Student: How does a small helical binder grip a sheet where greasy side chains lie among charged ones? The target is a DUF4136 domain-containing protein from a Paracoccaceae bacterium.

Target sequence: MKLYFEMWKPLLILTFFFFTGCSISDYPSTITPAQPIGDFKLGHLVVKAEAAQKGFFSRNASKTVLEETLKKKLSKSLVNQNGEHFFHISVVVSGYVLAQPGIPILLSPKSVLILDVFLFDDQTQKKVFEKPTRFTIFESFSTDTLLGTGLTLTAEEQLDDLTTIAVYKISNWLVKNKEVFNKKL

Starting binder, 66 residues: QQIPGTKLSEKQVENMISAYEKLHIKLFKKFLKEVKKKNPEVLKDPKKAREEWLDYFEKSLKEASQ

This is the structural model for those sequences.
Amino acid sequence: MKLYFEMWKPLLILTFFFFTGCSISDYPSTITPAQPIGDFKLGHLVVKAEAAQKGFFSRNASKTVLEETLKKKLSKSLVNQNGEHFFHISVVVSGYVLAQPGIPILLSPKSVLILDVFLFDDQTQKKVFEKPTRFTIFESFSTDTLLGTGLTLTAEEQLDDLTTIAVYKISNWLVKNKEVFNKKL
Amino acid sequence: QQIPGTKLSEKQVENMISAYEKLHIKLFKKFLKEVKKKNPEVLKDPKKAREEWLDYFEKSLKEASQ
Repeated sequence: MKLYFEMWKPLLILTFFFFTGCSISDYPSTITPAQPIGDFKLGHLVVKAEAAQKGFFSRNASKTVLEETLKKKLSKSLVNQNGEHFFHISVVVSGYVLAQPGIPILLSPKSVLILDVFLFDDQTQKKVFEKPTRFTIFESFSTDTLLGTGLTLTAEEQLDDLTTIAVYKISNWLVKNKEVFNKKL
Repeated sequence: QQIPGTKLSEKQVENMISAYEKLHIKLFKKFLKEVKKKNPEVLKDPKKAREEWLDYFEKSLKEASQ
């Protein structure tokens, strides 16, 4: 019974097709150092994907890969901060959809990554905000748009896109919260 | 103790979100059980399923904090 449910999932063959035309995105495609945040120095960075829920009809993502990729990329974005006060960041991966190519349009949602981000002040040893900040990250190119061109992304490429955007949004959120970090101004 | 000059260790930071992570898992299992019983067609629409799950989770967190 469960075997023929699994037989259709492994049919994903590496399919590549180049296309020079692409959707315009407001987000970078690579990790860049964050803008100055203020009196901020990165302490511990914890990423937990144990709670991550795979959406219906989604490709699978390794929880370990999610944790390691987000930790590496977010660390790379924030390593340039040289304030005197340590802040710790925890990221809980709440869920994801890695949209499958070839699924009918009404069943092929845009790929998404959902994160809950906690910020801790090392001095007080408490959360900076009472509630986590939720980030809902959508892919740069919809699966429907790419199917129209014949281009198919791998699950790894989809995850790379989502995690790069996620790090950009988290970093910008820290920059926008300058009041938390600018005690002497 | 991994980063010199910090008061919190990596394990302490991890522990501070442990309850939230466990609650998230518990609530998702409860949500799926309720949706499968009341309106399983929601699970066939990934966007609607996501929206209903996030609403359910937010509502459940708000009730727990009261």

Tutor: It has to cover the nonpolar patches while leaving polar groups with partners or water. Every structure and effect on binding here is computed, not measured.

Student: In the binder's helix 1, His24 touches the target's Ala51 and hydrogen-bonds to Ser94. Could H24Q cost some grip?

Tutor: No, the predicted grip tightens. Glutamine keeps the same contacts, so they don't explain the gain. This variant becomes the parent, the design that further replacements build on.

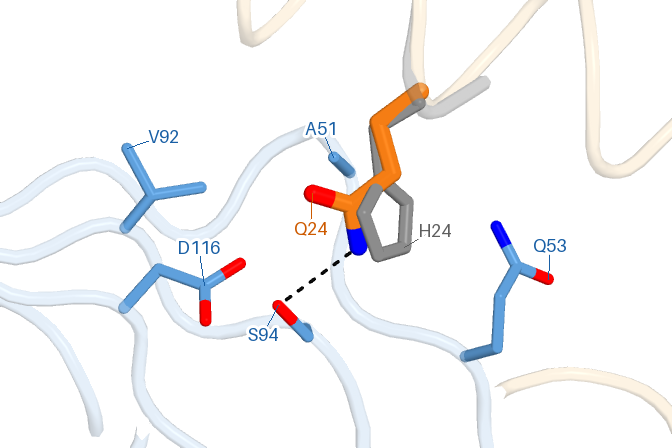
H24Q near the target's Ala51, Ser94 and Asp116, with the old side chain gray, the new one orange and target residues blue. Here and below, any dashes link polar atoms that lie close in one sampled model; only those that persist from model to model count as bonds in the text.

Student: In that helix, Glu14 meets the target's Val46 and forms a salt bridge with Lys48, while Gln24 bonds to Ser94. Is binding lost with E14Q/Q24P?

Tutor: No, it's predicted to be roughly preserved, and the parent stays. The salt bridge and hydrogen bond go, but the binder's Phe28 and Phe31 reach the target's Phe56, perhaps compensating.

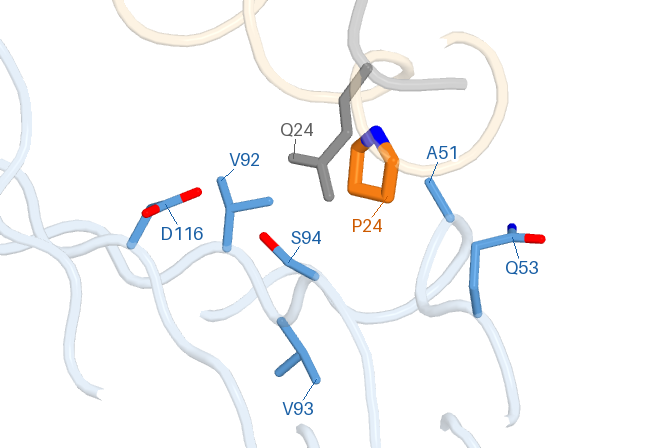
Q24P beside the target's Ala51 and Ser94.

Student: Also in helix 1, Glu21 lies against the target's Lys48 and Glu50, bonding to the latter's backbone, and Phe28 touches Gln53. E21M/F28Y would impair recognition. True?

Tutor: Not true; predicted recognition improves, giving a new parent. Met21 loses the hydrogen bond but adds the target's Ala51 and Val92, while Tyr28 still meets Gln53. Better nonpolar coverage is plausible, though neither replacement is isolated.

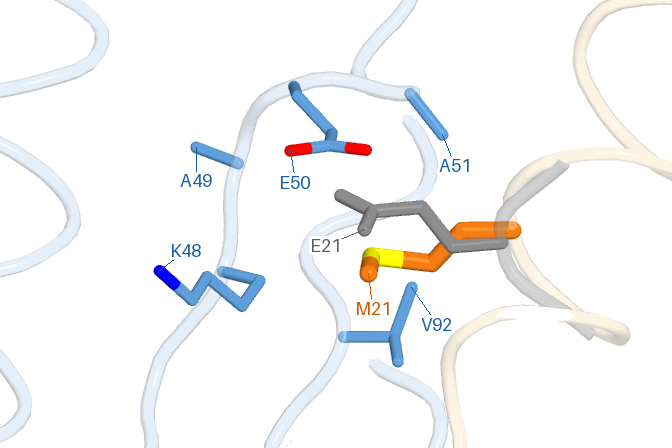
E21M among the target's Lys48, Glu50, Ala51 and Val92.

Student: In the binder's opening loop, Ile3 rests on the target's Gly43, His44 and Phe86. Leu8 touches His88 and Gln125, with backbone bonds to His44 and Asp122. Is I3H/L8S a stronger or weaker binder than the parent?

Tutor: Far weaker in the model, with no reliable pose. Making both side chains more polar may undo the packing that holds this loop down.

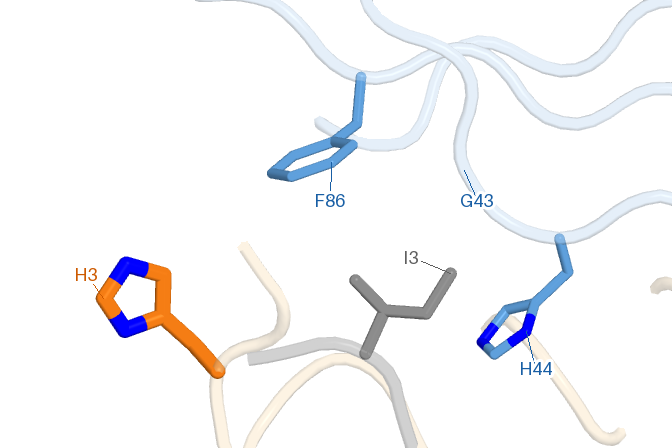
I3H, overlaid on the parent's pose, by the target's Gly43, His44 and Phe86.

Student: In helix 1, Tyr20 covers the target's Val92, Phe118 and Pro132 and hydrogen-bonds to Asp116. Met21 spans Lys48, Glu50, Ala51 and Val92. Better or worse binding after Y20E/M21F?

Tutor: Much worse, by prediction, and the binder can't be placed confidently. Glutamate would put negative charge beside the target's Asp116 and remove aromatic cover, though the rigid Phe21 could also interfere.

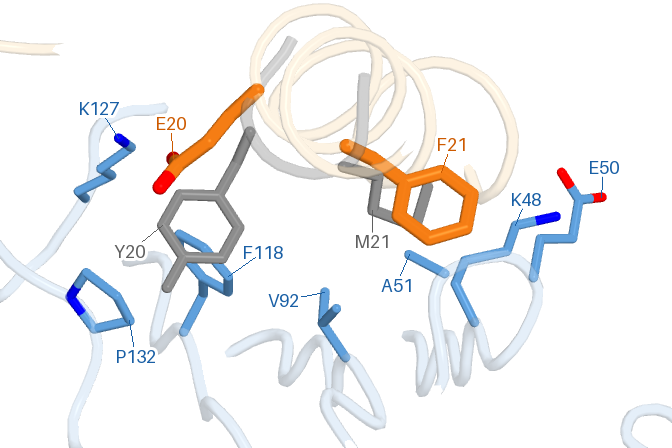
Y20E/M21F near the target's Lys48, Val92, Phe118 and Pro132.

Student: Leu8 sits on the target's His88 and Gln125, and helix 1's Ile17 on Lys48, Ser90, Val92, Phe118 and Phe120. Could L8I/I17F cost some grip?

Tutor: Yes, the modelled grip loosens. Ile8 keeps the loop's contacts and Phe17 adds the target's Val46, but the binder's Tyr20 leaves Val92 and Gln24 loses its bond to Ser94's backbone. The larger ring may nudge the helix aside.

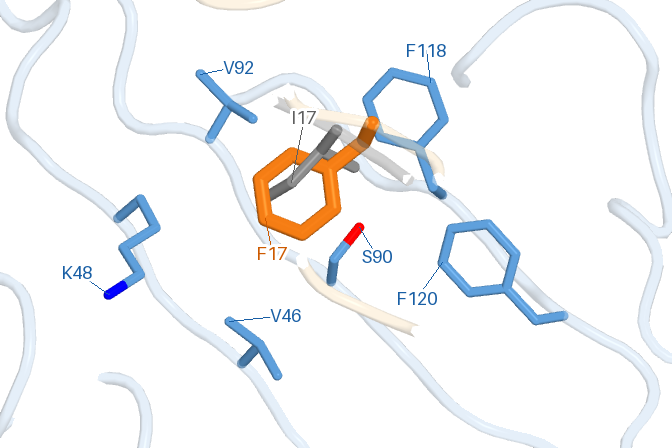
I17F among the target's Val46, Val92, Phe118 and Phe120.

Student: Gln1, at the binder's tip, grazes the target's His44, and Arg50 in helix 3 leans on Ile114. Is binding lost with Q1A/R50G?

Tutor: Yes, predicted binding declines. Ala1 remains marginal, while Gly50 has no lasting contact. Glycine seems the likelier cause, since it removes packing and tends to destabilize helices.

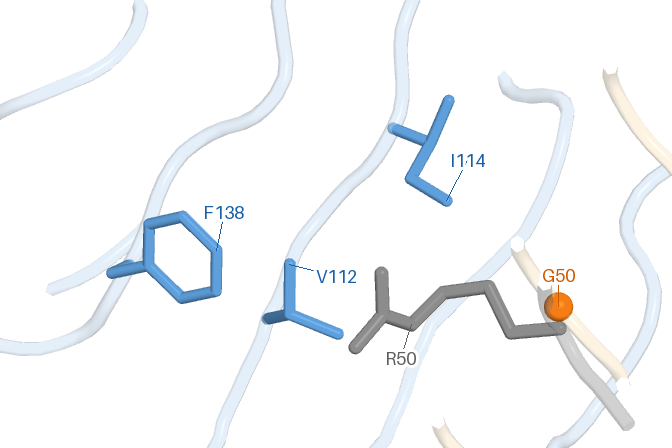
R50G near the target's Val112, Ile114 and Phe138.

Student: Ile17 occupies the target's patch around Phe118 and Phe120, and Ile25, further along helix 1, touches Ala51. I17L/I25M would impair recognition. True?

Tutor: True, the model has recognition impaired. Met25 still reaches the target's Ala51, but Leu17 misses Phe120. Isoleucine's shape may suit this patch best, although both alternatives came with a second replacement.

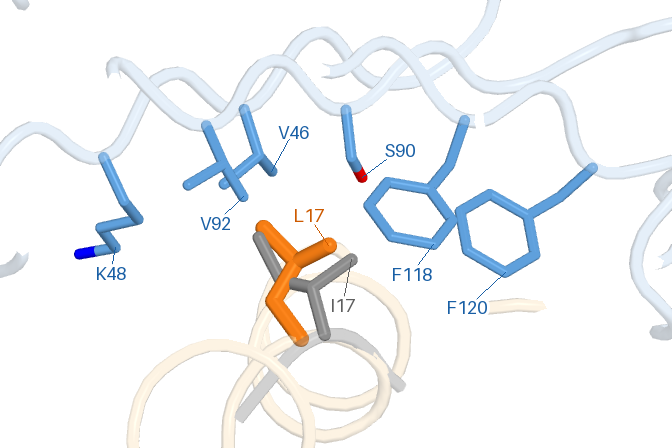
I17L beside the target's Val92, Phe118 and Phe120.

Student: The loop's Ile3 contacts the target's Gly43, His44 and Phe86, and Leu8 contacts His88 and Gln125. Which describes I3L/L8N, stronger or weaker?

Tutor: Much weaker, as computed, without a trustworthy pose. Position 3 stays greasy this time, which casts suspicion on a polar residue at 8, though it doesn't clear Leu3.

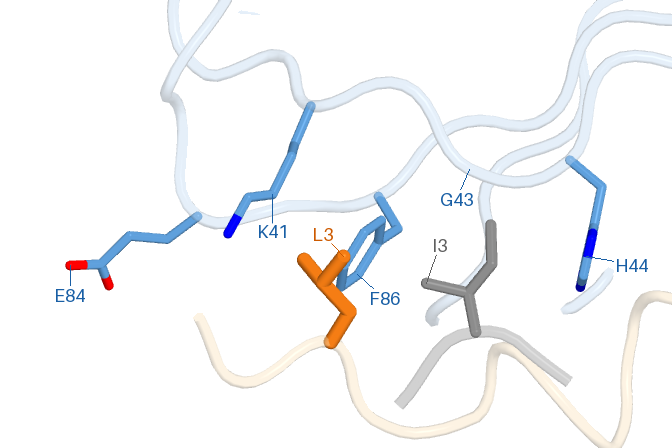
I3L, overlaid on the parent's pose, near the target's Gly43, His44 and Phe86.

Student: Arg50 rests against the target's Ile114. Would the binder bind better or worse after R50Y?

Tutor: Worse, the prediction says. Tyrosine keeps that contact and adds a hydrogen bond to the backbone of the target's Tyr96, so the contacts don't account for it. Arginine's flexible reach or charge may matter, as glycine lacks both too.

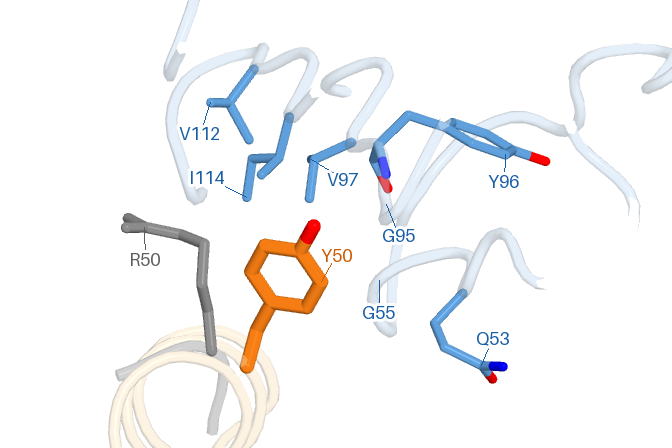
R50Y near the target's Tyr96 and Ile114.

Student: In the opening loop, Gly5 skims the target's Phe86 and Asp122. Lys7 touches Asp122 and Gln125, makes a backbone bond to Asp122, and bonds to Gln123's backbone. Could G5Y/K7Q cost some grip?

Tutor: Yes, the predicted grip loosens greatly, and no dependable pose emerges. The loop may need glycine's backbone freedom, lysine's charge, or both.

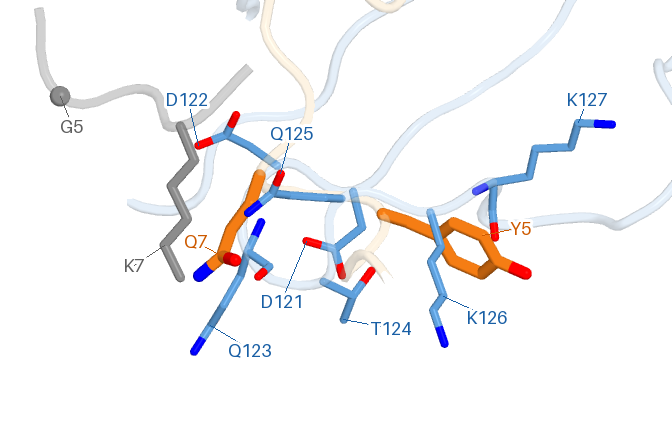
G5Y/K7Q, overlaid on the parent's pose, by the target's Asp122, Gln123 and Gln125.

Student: Is binding lost with K7E alone, at that same contact with the target's Asp122, Gln123 and Gln125?

Tutor: Yes, computed binding falls sharply. Glu7 keeps the backbone bond to the target's Asp122 but loses the bond to Gln123, and the pose shifts. Positive charge probably suits this acidic loop, which would fit the glutamine variant too.

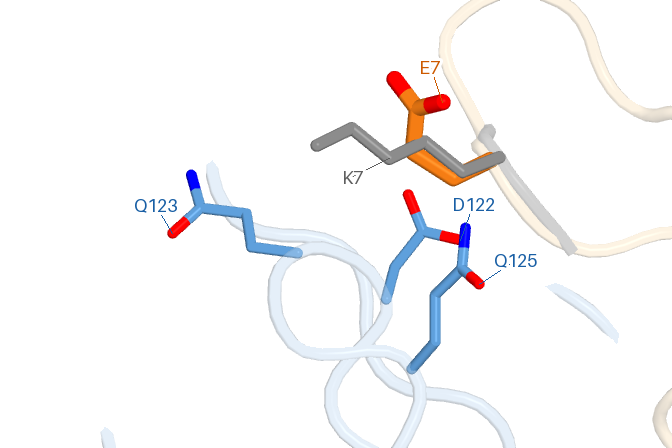
K7E beside the target's Asp122, Gln123 and Gln125.

Student: Gln2, near the binder's tip, brushes the target's His44. Val13 in helix 1 nestles among His44, Val46, His88 and Phe120. Q2M/V13I would impair recognition. True?

Tutor: True, and severely in the prediction, which finds no convincing pose. An extra carbon may overfill the space around position 13, though Met2 could share the blame.

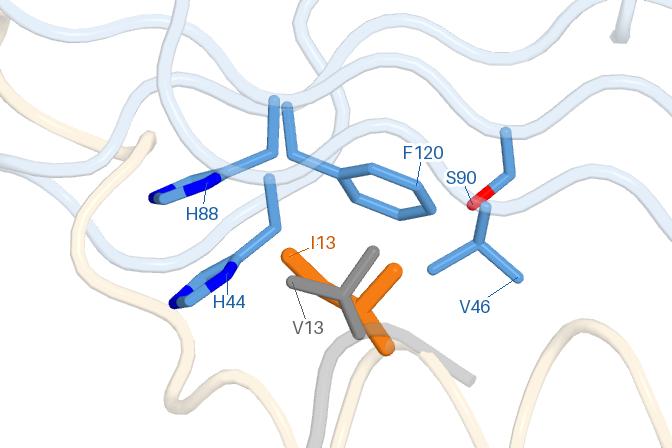
V13I, overlaid on the parent's pose, among the target's His44, Val46, His88 and Phe120.

Student: In helix 3, Glu52 has no consistent target contact, and Phe57 only skims the target's Arg134. Is E52L/F57M stronger or weaker?

Tutor: A stronger binder, by prediction, and the new parent. Leu52 still makes no lasting contact, but Met57 lies on the target's Ser94 and Ile114 and makes a backbone bond to Arg134. The binder's Gln24 gains a bond to Asp116, and Phe31 and Leu32 reach Phe56. Flexible methionine may let the helices settle, though Leu52 could help indirectly.

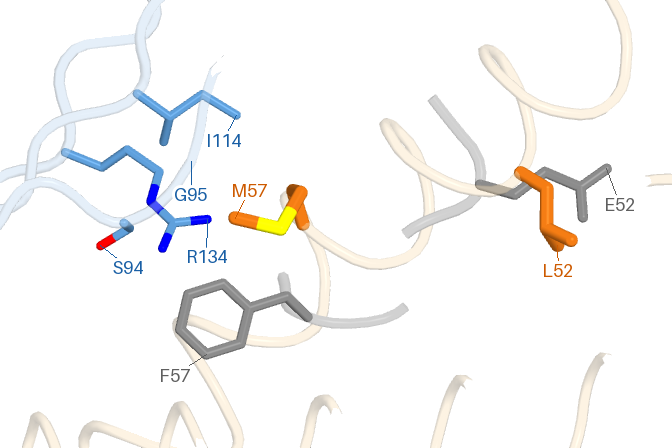
E52L/F57M, with the old binder overlaid on the new pose, near the target's Ser94, Ile114 and Arg134.

Student: Early in helix 1, Glu10 has a backbone bond to the target's His44 and a salt bridge with Lys71. Ala49 in helix 3 touches the target's Phe56 and Phe57. Better or worse after E10A/A49P?

Tutor: Worse, according to the model. Ala10 keeps the backbone bond but loses the salt bridge, and the binder's Gln24 lets go of Ser94 and Asp116. Pro49 retains its contacts, yet may strain its helix.

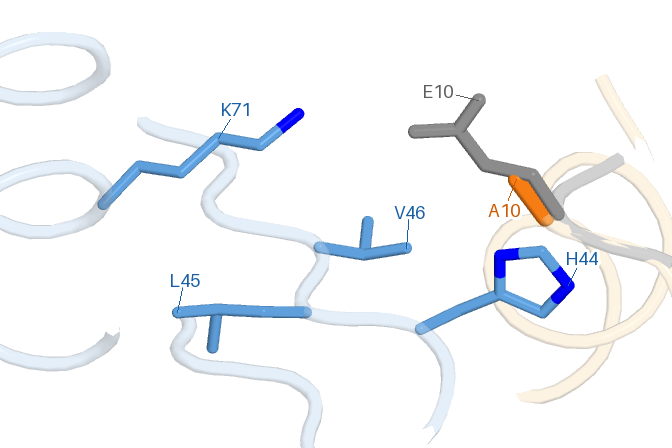
E10A near the target's His44 and Lys71.

Student: Glu10 pairs with the target's His44 and Lys71, and Leu32, later in helix 1, touches Phe56. Could E10P/L32F cost some grip?

Tutor: No, the predicted grip stays about as before, so the parent stands. Pro10 gives up both polar links and Gln24's bonds go again, while Phe32 stays on the target's Phe56 and the binder's Thr6 gains a bond to His44. Losing the salt bridge therefore needn't be costly, which points toward Pro49 in the previous variant.

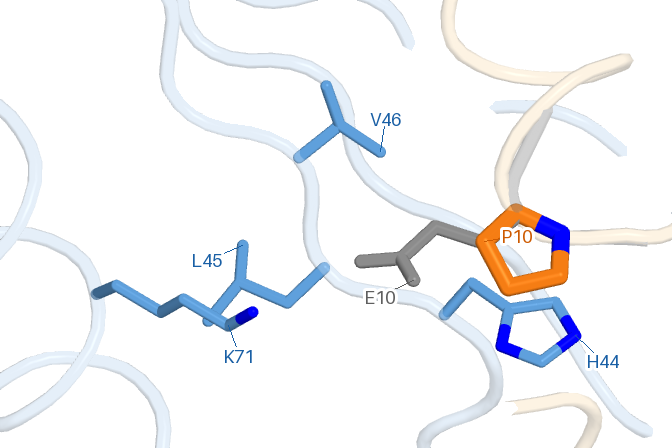
E10P near the target's His44 and Lys71.

Student: Which design comes out best overall?

Tutor: The one carrying E21M/H24Q/F28Y/E52L/F57M, predicted to bind far better than the start, with a confidently modelled interface.

Its sequence: QQIPGTKLSEKQVENMISAYMKLQIKLYKKFLKEVKKKNPEVLKDPKKARELWLDYMEKSLKEASQ

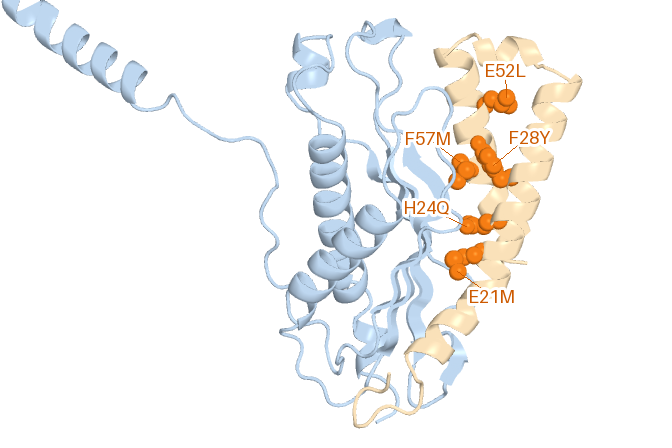
The final complex, with the target pale blue, the binder pale orange and side chains that differ from the start as orange spheres.

Student: So what does this target want from a binder?

Tutor: The predictions favor an opening loop with nonpolar Ile3 and Leu8 by the target's Phe86 and His88, and positive Lys7 beside Asp122. Along helix 1, they favor compact Val13, branched Ile17, aromatic Tyr20 and flexible Met21 over the sheet, with polar Gln24 by the target's Ser94 and Asp116. In helix 3, the binder's Trp53, never varied, spreads over the target's Val97, Val112 and Ile114, with long, flexible Arg50 and Met57 on either side.

They disfavor acids facing the target's aspartates, polar residues at binder position 8, extra bulk at 13 or 17, and glycine or proline at the helix 3 positions tried. Apart from H24Q, K7E and R50Y, these lessons rest on paired replacements and remain tentative.